# Designing a minibinder against a bacterial 3-keto-disaccharide hydrolase domain

The target is a bacterial protein containing a 3-keto-disaccharide hydrolase domain. Its binding site consists mostly of loops and strands, mixing charged, polar and aromatic side chains. A 64-residue minibinder meets it mainly through the binder's second and third helices.

Target sequence: MAGYQSRIEAGSPAGGPAAQATPPAAPVTLFDGKSLDGWRKLGTANWHIVEDYVEASSGTGFLVTPNAYGNFHLTAEFWTDADANSGIFIRCSNPNEVTAASAYEVNIFDKRPDPQYRTGAIVNVASPKARLDAAGKWNTFEITAEGSRLVVRMNGTLMVDVMDTKFASGPIALQYGAGIVRFRNVKITPR

Starting binder: MSKKVDEKTKNIILDALEEILKSNGILNYDFKFELKELRAFKEEKAFIEYGKIFVKHIKSALGL

Backbone model:
């Protein structure tokens, strides 16, 4: 096969009808504020639903989706106190033991001692491009994974845009590590 | 100018905390990482400040 698209395109007649792209998948609500049905709990965190969000304030652990995802656009709203440790893990290659060594961890930890790991980082992959604290207000992460490209936005601000090939697919996991942590409006659009 | 931490004292304290976390079954990837970061601090004020955060995290994990 001669080269990628340009050689194939050169062998094909110019002006053939453009293939209509398959419409993008509709967004899927992973957590709507009413139920944790379908989520798998790992660890001891005291997850409980309050109004339209899930909260944890003690223990440690994760809420893990039943399905795996490879390429996607994920949005999640989160709230933390000042001392929290939390994160959104994507492409968890070991869904029974979620760590930054086996998944991409989009970190939530404003007071992390090393600034390269603070809120908005992908731990061990990319430092956040800006210092944005999450504490005391609702925030939105937008996380895009397309092939090896990983993009994180927090409240519209670009935090990470990198290429990494370590993990290709796996569930989403919401972490409770410490403090007070809340999630709401978790949605995914598979791509 | 901030006071330097005594490295021997710091590591004795952190070694004890690590053993307590292990014995309680809560020494996870994140706590190992936080311990590594705490061992790297040379300034006493910074060590104390982040040590207090670490203690809060231990209490949270234990339900205290």
């Amino acid at each position: 096969m001669a080269g990628y698209q340009s050689r194939i395109e050169a062998g094909s007649p110019a002006g053939g009808p453009a293939a209509q792209a398959t419409p993008p998948a509709a967004p899927v609500t992973l957590f709507d504020g009413k139920s944790l049905d379908g989520w798998r709990k790992l660890g001891t965190a005291n997850w409980h639903i309050v109004e339209d969000y899930v909260e944890a304030s003690s223990g440690t652990g994760f809420l893990v989706t039943p399905n795996a995802y490879g390429n996607f656009h994920l949005t999640a709203e989160f709230w933390t106190d000042a001392d929290a440790n939390s994160g959104i893990f994507i492409r968890c290659s070991n869904p029974n033991e979620v760590t930054a060594a086996s998944a991409y961890e989009v970190n939530i930890f404003d007071k992390r001692p090393d600034p390269q790991y603070r809120t908005g980082a992908i731990v061990n992959v990319a430092s956040p491009k800006a210092r944005l604290d999450a504490a005391g207000k609702w925030n939105t992460f937008e996380i895009t994974a397309e092939g090896s490209r990983l993009v994180v936005r927090m409240n519209g601000t670009l935090m990470v845009d990198v290429m990494d090939t370590k993990f290709a697919s796996g569930p989403i996991a919401l972490q409770y590590g410490a403090g007070i942590v809340r999630f709401r409006n978790v949605k995914i659009t598979p791509r | 100018m901030s006071k330097k931490v005594d490295e021997k004292t710091k590591n004795i304290i952190l070694d004890a905390l690590e053993e307590i976390l292990k014995s309680n079954g809560i020494l996870n990837y994140d706590f190992k990482f936080e311990l590594k970061e705490l061992r790297a601090f040379k300034e006493e004020k910074a060590f104390i400040e982040y040590g207090k955060i670490f203690v809060k995290h231990i209490k949270s994990a234990l339900g205290l």

All structures and binding changes here are computed, with nothing measured in a laboratory. Each variant is made from the current lead, initially the starting binder, and swaps always name binder residues.

## Y29H/E34F/E37D

On binder helix 2, Tyr29 rests against target Thr99, Ala100 and Ala101, and Glu34 against target Phe109. Binder Glu37 touches target Pro113 and forms a salt bridge with Arg112. Would you expect Y29H/E34F/E37D to destabilise the complex?

Yes, it is predicted to be greatly destabilised, and no reliable binding arrangement emerges. The shorter aspartate may struggle to reach the arginine, but any of the three swaps could be responsible.

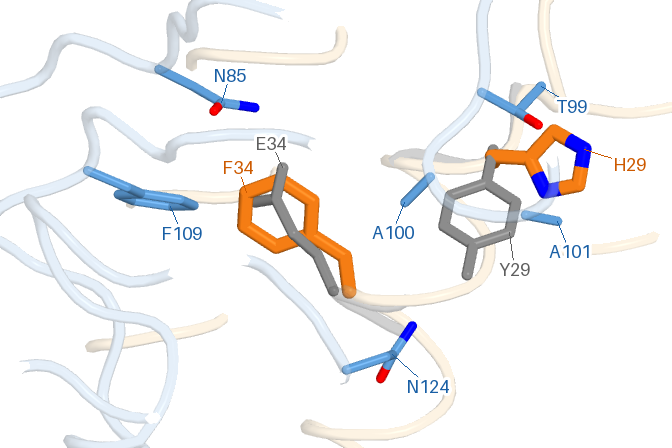
Y29H and E34F near target Thr99, Ala100, Ala101 and Phe109, with old side chains gray, new ones orange and target residues blue. Dashes in these pictures mark polar contacts in a single prediction; the text counts only contacts that most of the models share.

## H57F

His57, on binder helix 3, hydrogen-bonds to the backbone of target Asp83 and lies against Phe109 and Ala178. Would H57F be expected to raise or lower binding?

Lower it, and by a wide predicted margin. Phenylalanine touches target Asn85, Phe109 and Ala178 but cannot make the backbone hydrogen bond. Binder Asp30 also loses its bond to target Asn85. A ring alone seems insufficient without histidine's polar nitrogens.

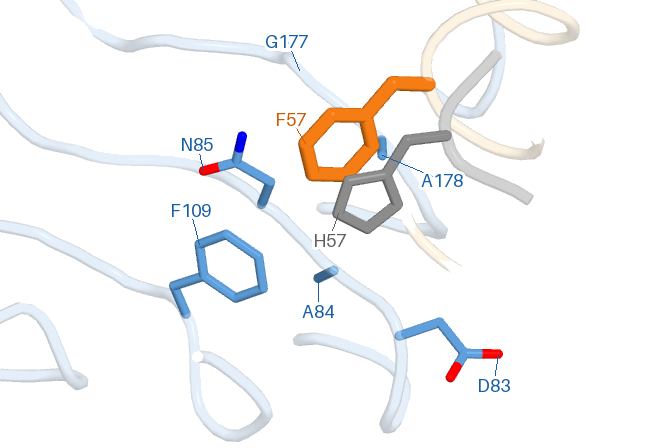
H57F among target Asp83, Asn85, Phe109 and Ala178.

## N28E/F33L/F41E

Binder loop residue Asn28 grazes target Thr60, Phe33 on helix 2 meets target Tyr117, and loop residue Phe41 meets target Pro113. Consider N28E/F33L/F41E. Does it raise, lower or preserve binding?

It sharply lowers predicted binding. Neither new glutamate holds a contact, and Leu33 only brushes target Arg112, Tyr117 and Val123. Reduced nonpolar contact may outweigh binder Glu37's new contacts with target Asp114 and Tyr117.

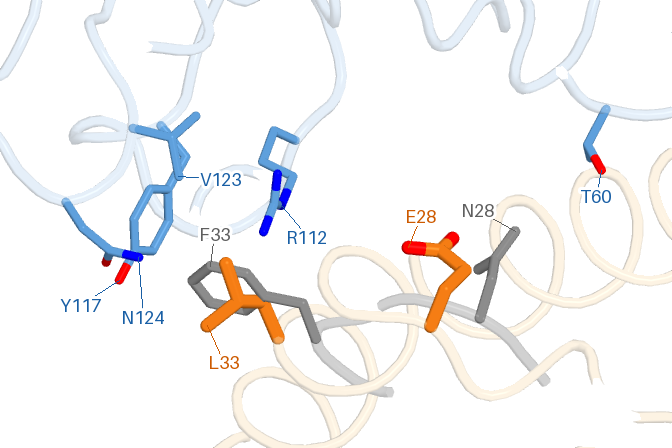
F33L and N28E with target Thr60, Arg112, Tyr117 and Val123.

## F33V/E37D/S60Q

Binder Phe33 touches target Tyr117, and Glu37 pairs with target Arg112. Ser60, on binder helix 3, touches target Ala178 and hydrogen-bonds to Tyr176 and, backbone to backbone, Gly59. Does F33V/E37D/S60Q improve on the current lead?

No, computed binding declines steeply, leaving the binder's placement uncertain. Shorter side chains at 33 and 37 may lose reach, while glutamine may crowd position 60.

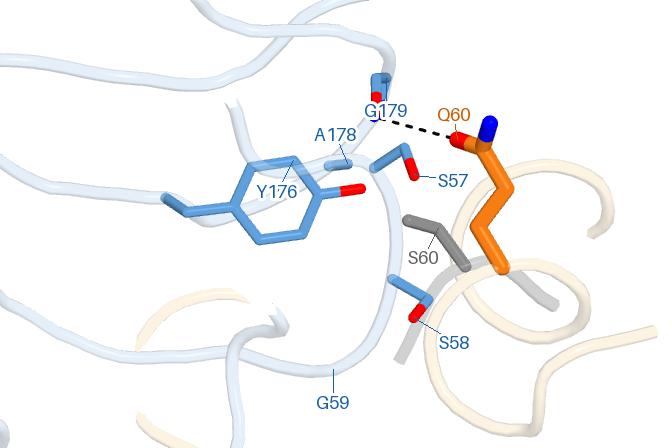
S60Q beside target Gly59, Tyr176 and Ala178.

## Y29V/F41Y

Binder Tyr29 covers the target loop from Thr99 to Ala101, while Phe41 leans on target Pro113. What would you expect Y29V/F41Y to do to binding strength, if anything?

Probably weaken it greatly, according to the prediction, which offers no dependable structure. Valine may cover the loop poorly, but its effect cannot be separated from the added hydroxyl at 41.

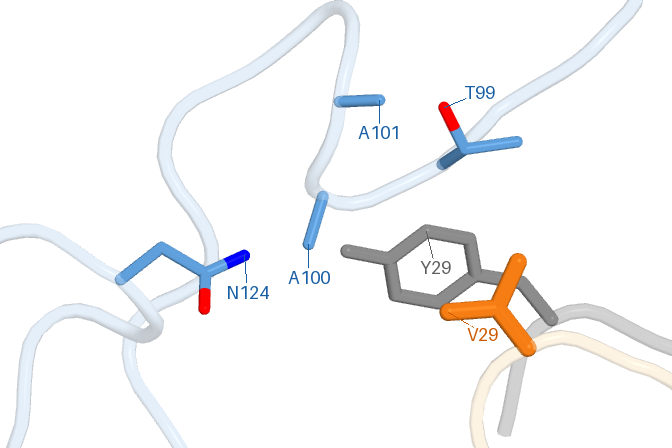
Y29V near target Thr99, Ala100, Ala101 and Asn124.

## Y29T/F33M

The rings of binder Tyr29 and Phe33 meet the target's Thr99 loop and Tyr117, respectively. Does Y29T/F33M make the binder stickier?

Yes, it is predicted to be stickier, and this variant becomes the current lead. Thr29 only grazes target Thr99, but Met33 reaches target Arg112 as well as Tyr117. Binder Glu37 gains contact with target Asp114 and Tyr117, while binder Lys56 loses close packing with target Asp83 but keeps their salt bridge. Flexible methionine may fit here better than a rigid ring, although neither swap is isolated.

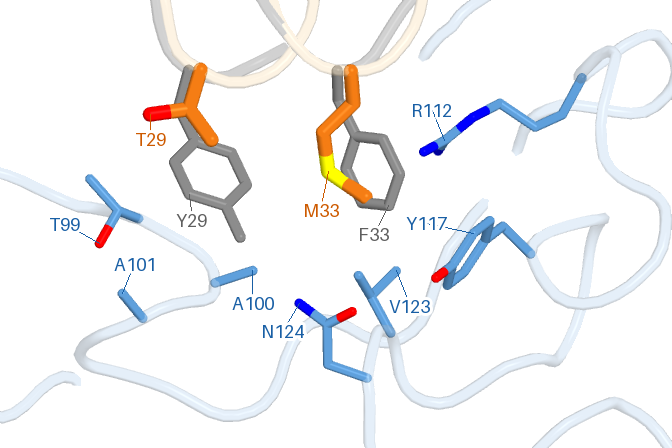
F33M and Y29T with target Thr99, Arg112, Tyr117 and Val123.

## L21A/F41M/H57M

Leu21, on binder helix 1, has no lasting target contact. Binder Phe41 touches target Pro113, and His57 bonds to the target's Asp83 backbone. Would you expect L21A/F41M/H57M to destabilise the complex?

Yes, severe destabilisation is predicted, with no settled binding arrangement. Methionine cannot reproduce histidine's hydrogen bond, making H57M a plausible cause in light of H57F.

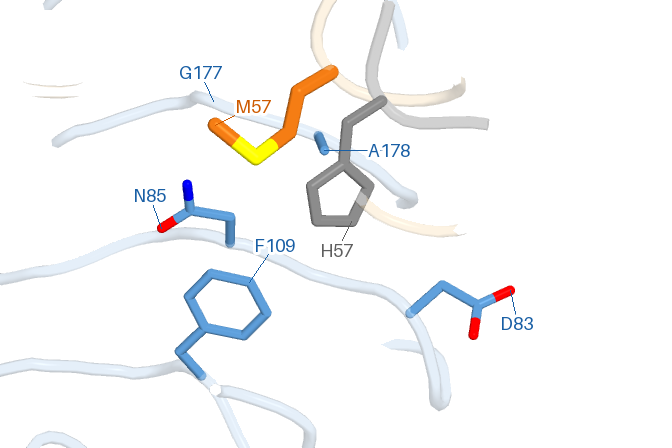
H57M among target Asp83, Phe109 and Ala178.

## K56R/S60V

On binder helix 3, Lys56 forms a salt bridge with target Asp83, and Ser60 bonds to target Gly59 and Tyr176. Should K56R/S60V raise or lower binding relative to the current lead?

Lower it, most likely: the computed drop is large, and the binder cannot be placed reliably. Arginine keeps the charge, whereas valine removes a hydroxyl and is less suited to helices, so position 60 is the likelier cause.

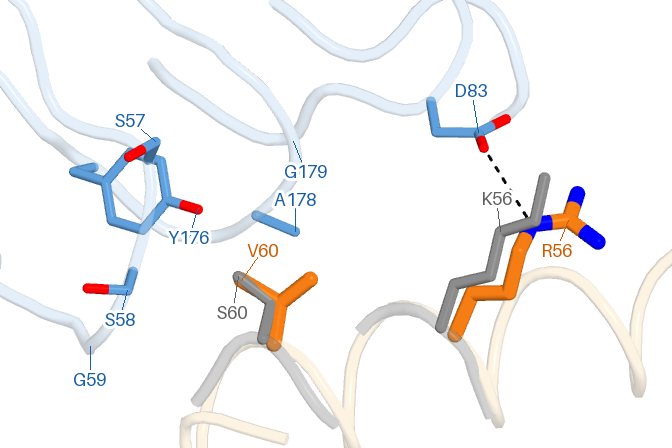
S60V and K56R near target Gly59, Asp83 and Tyr176.

## H57Y

Binder His57 sits against target Phe109 and Ala178 while bonding to the Asp83 backbone. Consider H57Y. Does it raise, lower or preserve binding?

It lowers predicted binding drastically, and no trustworthy complex emerges. Tyrosine can donate a hydrogen bond, but from much farther along its side chain. This spot probably needs histidine's size and geometry as well as its polarity.

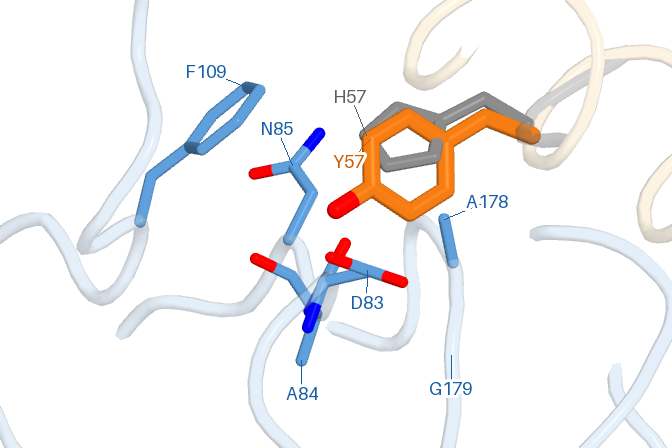
H57Y laid onto the earlier design's pose, beside target Asp83, Phe109 and Ala178.

## N28P/M33F/S60R

Binder Asn28 brushes target Thr60, Met33 contacts target Arg112 and Tyr117, and Ser60 bonds to target Gly59 and Tyr176. Compared with the current lead, has N28P/M33F/S60R improved binding?

No, modelled binding falls a long way, and the new contacts are uncertain. Proline may constrain the loop, phenylalanine may undo methionine's fit, and arginine may be too large for serine's place.

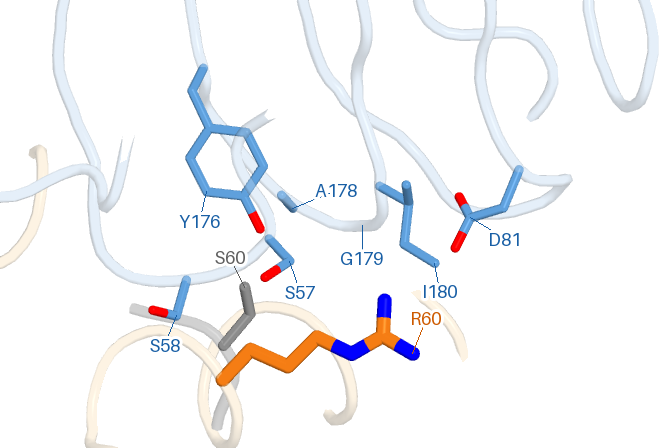
S60R laid onto the earlier design's pose, near target Asp81, Tyr176 and Ala178.

## E37L/G63Y

Binder Glu37 pairs with target Arg112, bonds to the Asp114 backbone, and touches Pro113 and Tyr117. Binder loop residue Gly63 skims target Ser58. What would you expect E37L/G63Y to do to binding strength?

A large weakening is predicted, without a credible bound structure. Leucine can make neither of glutamate's polar interactions, which may explain the loss, though the added bulk at 63 could contribute.

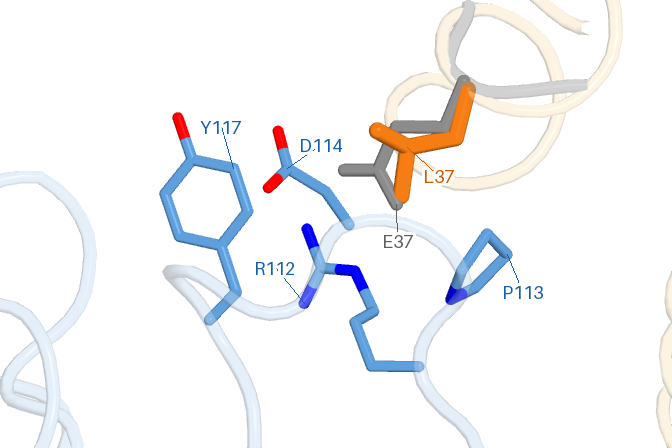
E37L laid onto the earlier design's pose, with target Arg112, Pro113, Asp114 and Tyr117.

## L21A/E34Q/F41L

Binder Leu21 makes no persistent target contact, Glu34 lies against target Phe109, and Phe41 against target Pro113. Does L21A/E34Q/F41L make the binder stickier?

Yes, it is computed to be stickier, and all three swaps pass into the current lead. Gln34 keeps the Phe109 contact, neither Ala21 nor Leu41 steadily touches the target, and binder Tyr50 gains contact with target Lys111. A neutral amide may suit the aromatic neighbour better than a charge does, but the contacts do not clearly explain the gain.

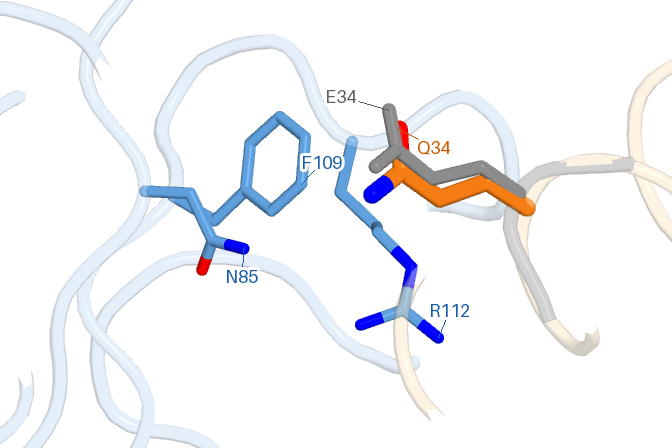
E34Q beside target Asn85, Phe109 and Arg112.

## N28Q/Y50E/S60Y

Tyr50, on binder helix 3, lies along target Lys111, Arg112 and Pro113 and hydrogen-bonds to Arg118. Binder Asn28 grazes target Thr60, and Ser60 bonds to target Gly59 and Tyr176. Would you expect N28Q/Y50E/S60Y to destabilise the complex?

Yes, the complex is predicted to be less stable. Gln28 settles against target Thr60, and Tyr60 trades the bond to target Tyr176 for one to Asp83. Glu50 retains only target Pro113, while binder Glu37 loses its hold on target Pro113 and Asp114. The losses along this loop may outweigh the new contacts.

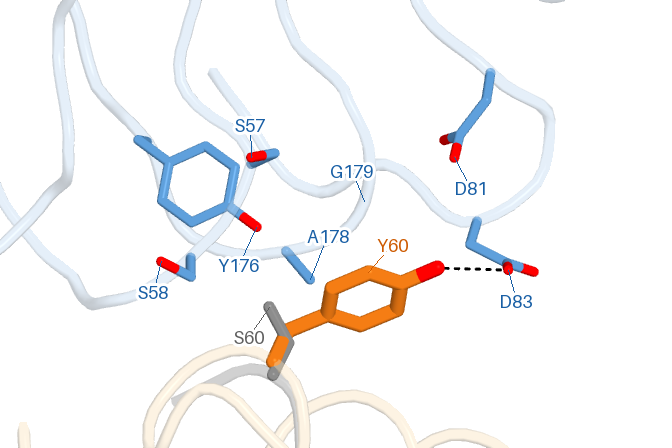
S60Y among target Asp83, Tyr176, Ala178 and Gly179.

## E37L/L38R

Binder Glu37 links to target Arg112 and the Asp114 backbone, and its helix neighbour Leu38 touches target Pro113. Would E37L/L38R be expected to raise or lower binding?

Lower it heavily, by prediction, with no convincing placement of the binder. The salt bridge is again removed, and Arg38 might repel target Arg112. Two poor outcomes with E37L implicate that swap, though neither tests it alone.

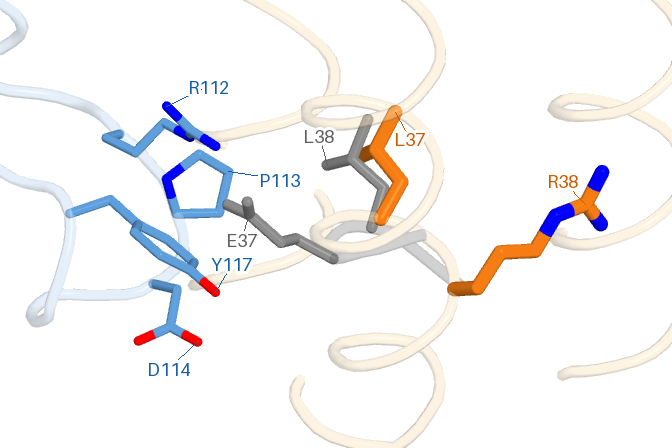
E37L and L38R laid onto the earlier design's pose, near target Arg112, Pro113 and Asp114.

## T29Y

Binder Thr29 makes only glancing contact with target Thr99. Consider T29Y, which restores the starting residue. Does it raise, lower or preserve binding?

It raises predicted binding and joins the current lead. Tyr29 spans target Thr99, Ala100 and Ala101 and hydrogen-bonds to Asn124, probably supplying reach that threonine lacks. This suggests that Y29T/F33M gained despite its threonine, although the surrounding sequence has since changed.

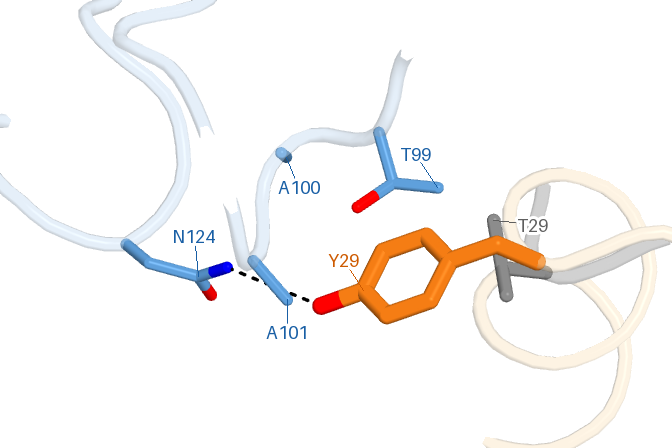
T29Y with target Thr99, Ala100, Ala101 and Asn124.

## S2K/Q34Y/A46E

Binder Gln34 touches target Phe109, while Ser2 near the binder's N-terminus and Ala46 on helix 3 have no regular target partners. Does S2K/Q34Y/A46E improve on the current lead?

No, predicted binding is on a par, and the swaps are not kept. Lys2 and Glu46 stay out of steady contact. Tyr34 touches target Phe109 and Pro113, but binder Leu38 loses its contact with that proline, so gain and loss may cancel.

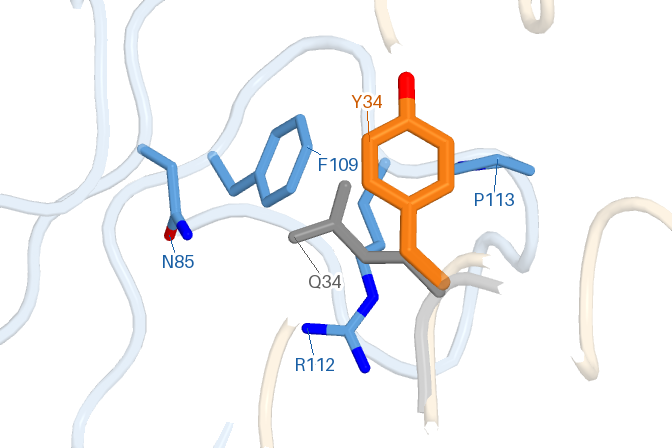
Q34Y beside target Phe109, Arg112 and Pro113.

## A40K/L41M

Neither Ala40 on binder helix 2 nor Leu41 in the following loop consistently touches the target. What would you expect A40K/L41M to do to binding strength, if anything?

Probably nothing: computed binding is about the same, and the current lead stays. Lys40 finds no partner, while Met41 reaches target Pro113, a contact that apparently adds little. With Met41 tolerated here and Ala21 already in the lead, H57M looks the likeliest cause of the drop with L21A/F41M/H57M.

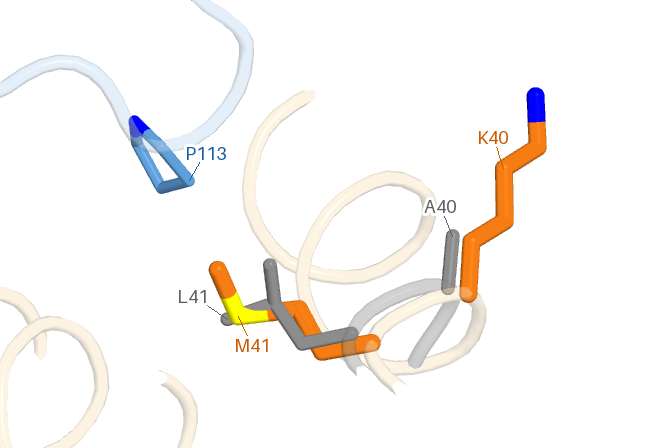
L41M and A40K with target Pro113.

## The resulting design and what the target wants

The best design is the T29Y variant, which differs from the start by L21A/F33M/E34Q/F41L. It is predicted to bind far better than the starting binder, and its interface is modelled with confidence.

Final binder: MSKKVDEKTKNIILDALEEIAKSNGILNYDFKMQLKELRALKEEKAFIEYGKIFVKHIKSALGL

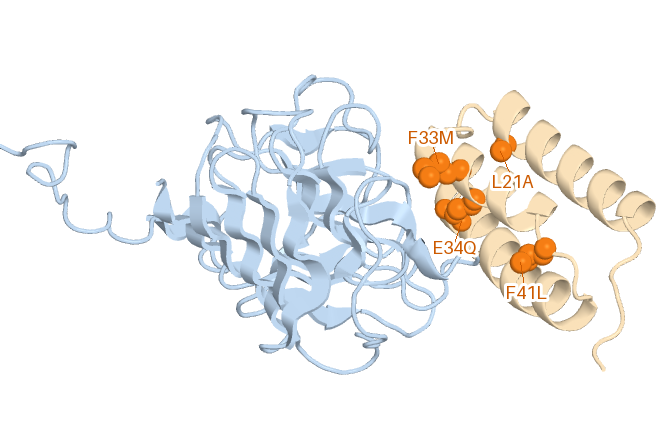
The whole final complex, with the target pale blue, the binder pale orange and side chains that differ from the start as orange spheres.

On binder helix 2, the predictions favor tyrosine at 29 to cover the target's Thr99 loop and bond to Asn124, and flexible, nonpolar methionine at 33 against target Tyr117 and Val123. Position 34 accepts neutral glutamine or tyrosine beside target Phe109. Position 37 appears to need glutamate's charge and length to engage target Arg112 and the Asp114 backbone. Binder Asp30 bonds to target Asn85 and Gln175, but no variant tests it.

On binder helix 3, they favor histidine at 57 for the target's Asp83 backbone, small polar serine at 60 for target Tyr176, tyrosine at 50 along target Lys111 to Pro113, and lysine at 56 opposite target Asp83. Only binder Tyr29 and His57 are supported by single swaps, so the other preferences are less certain.

The predictions argue against replacing binder His57, shortening or neutralising Glu37, or enlarging Ser60. Binder positions 2, 40 and 46 appear tolerant, and 41 needs no aromatic ring. Overall, they favor keeping the polar anchors intact while adjusting the fit along helix 2.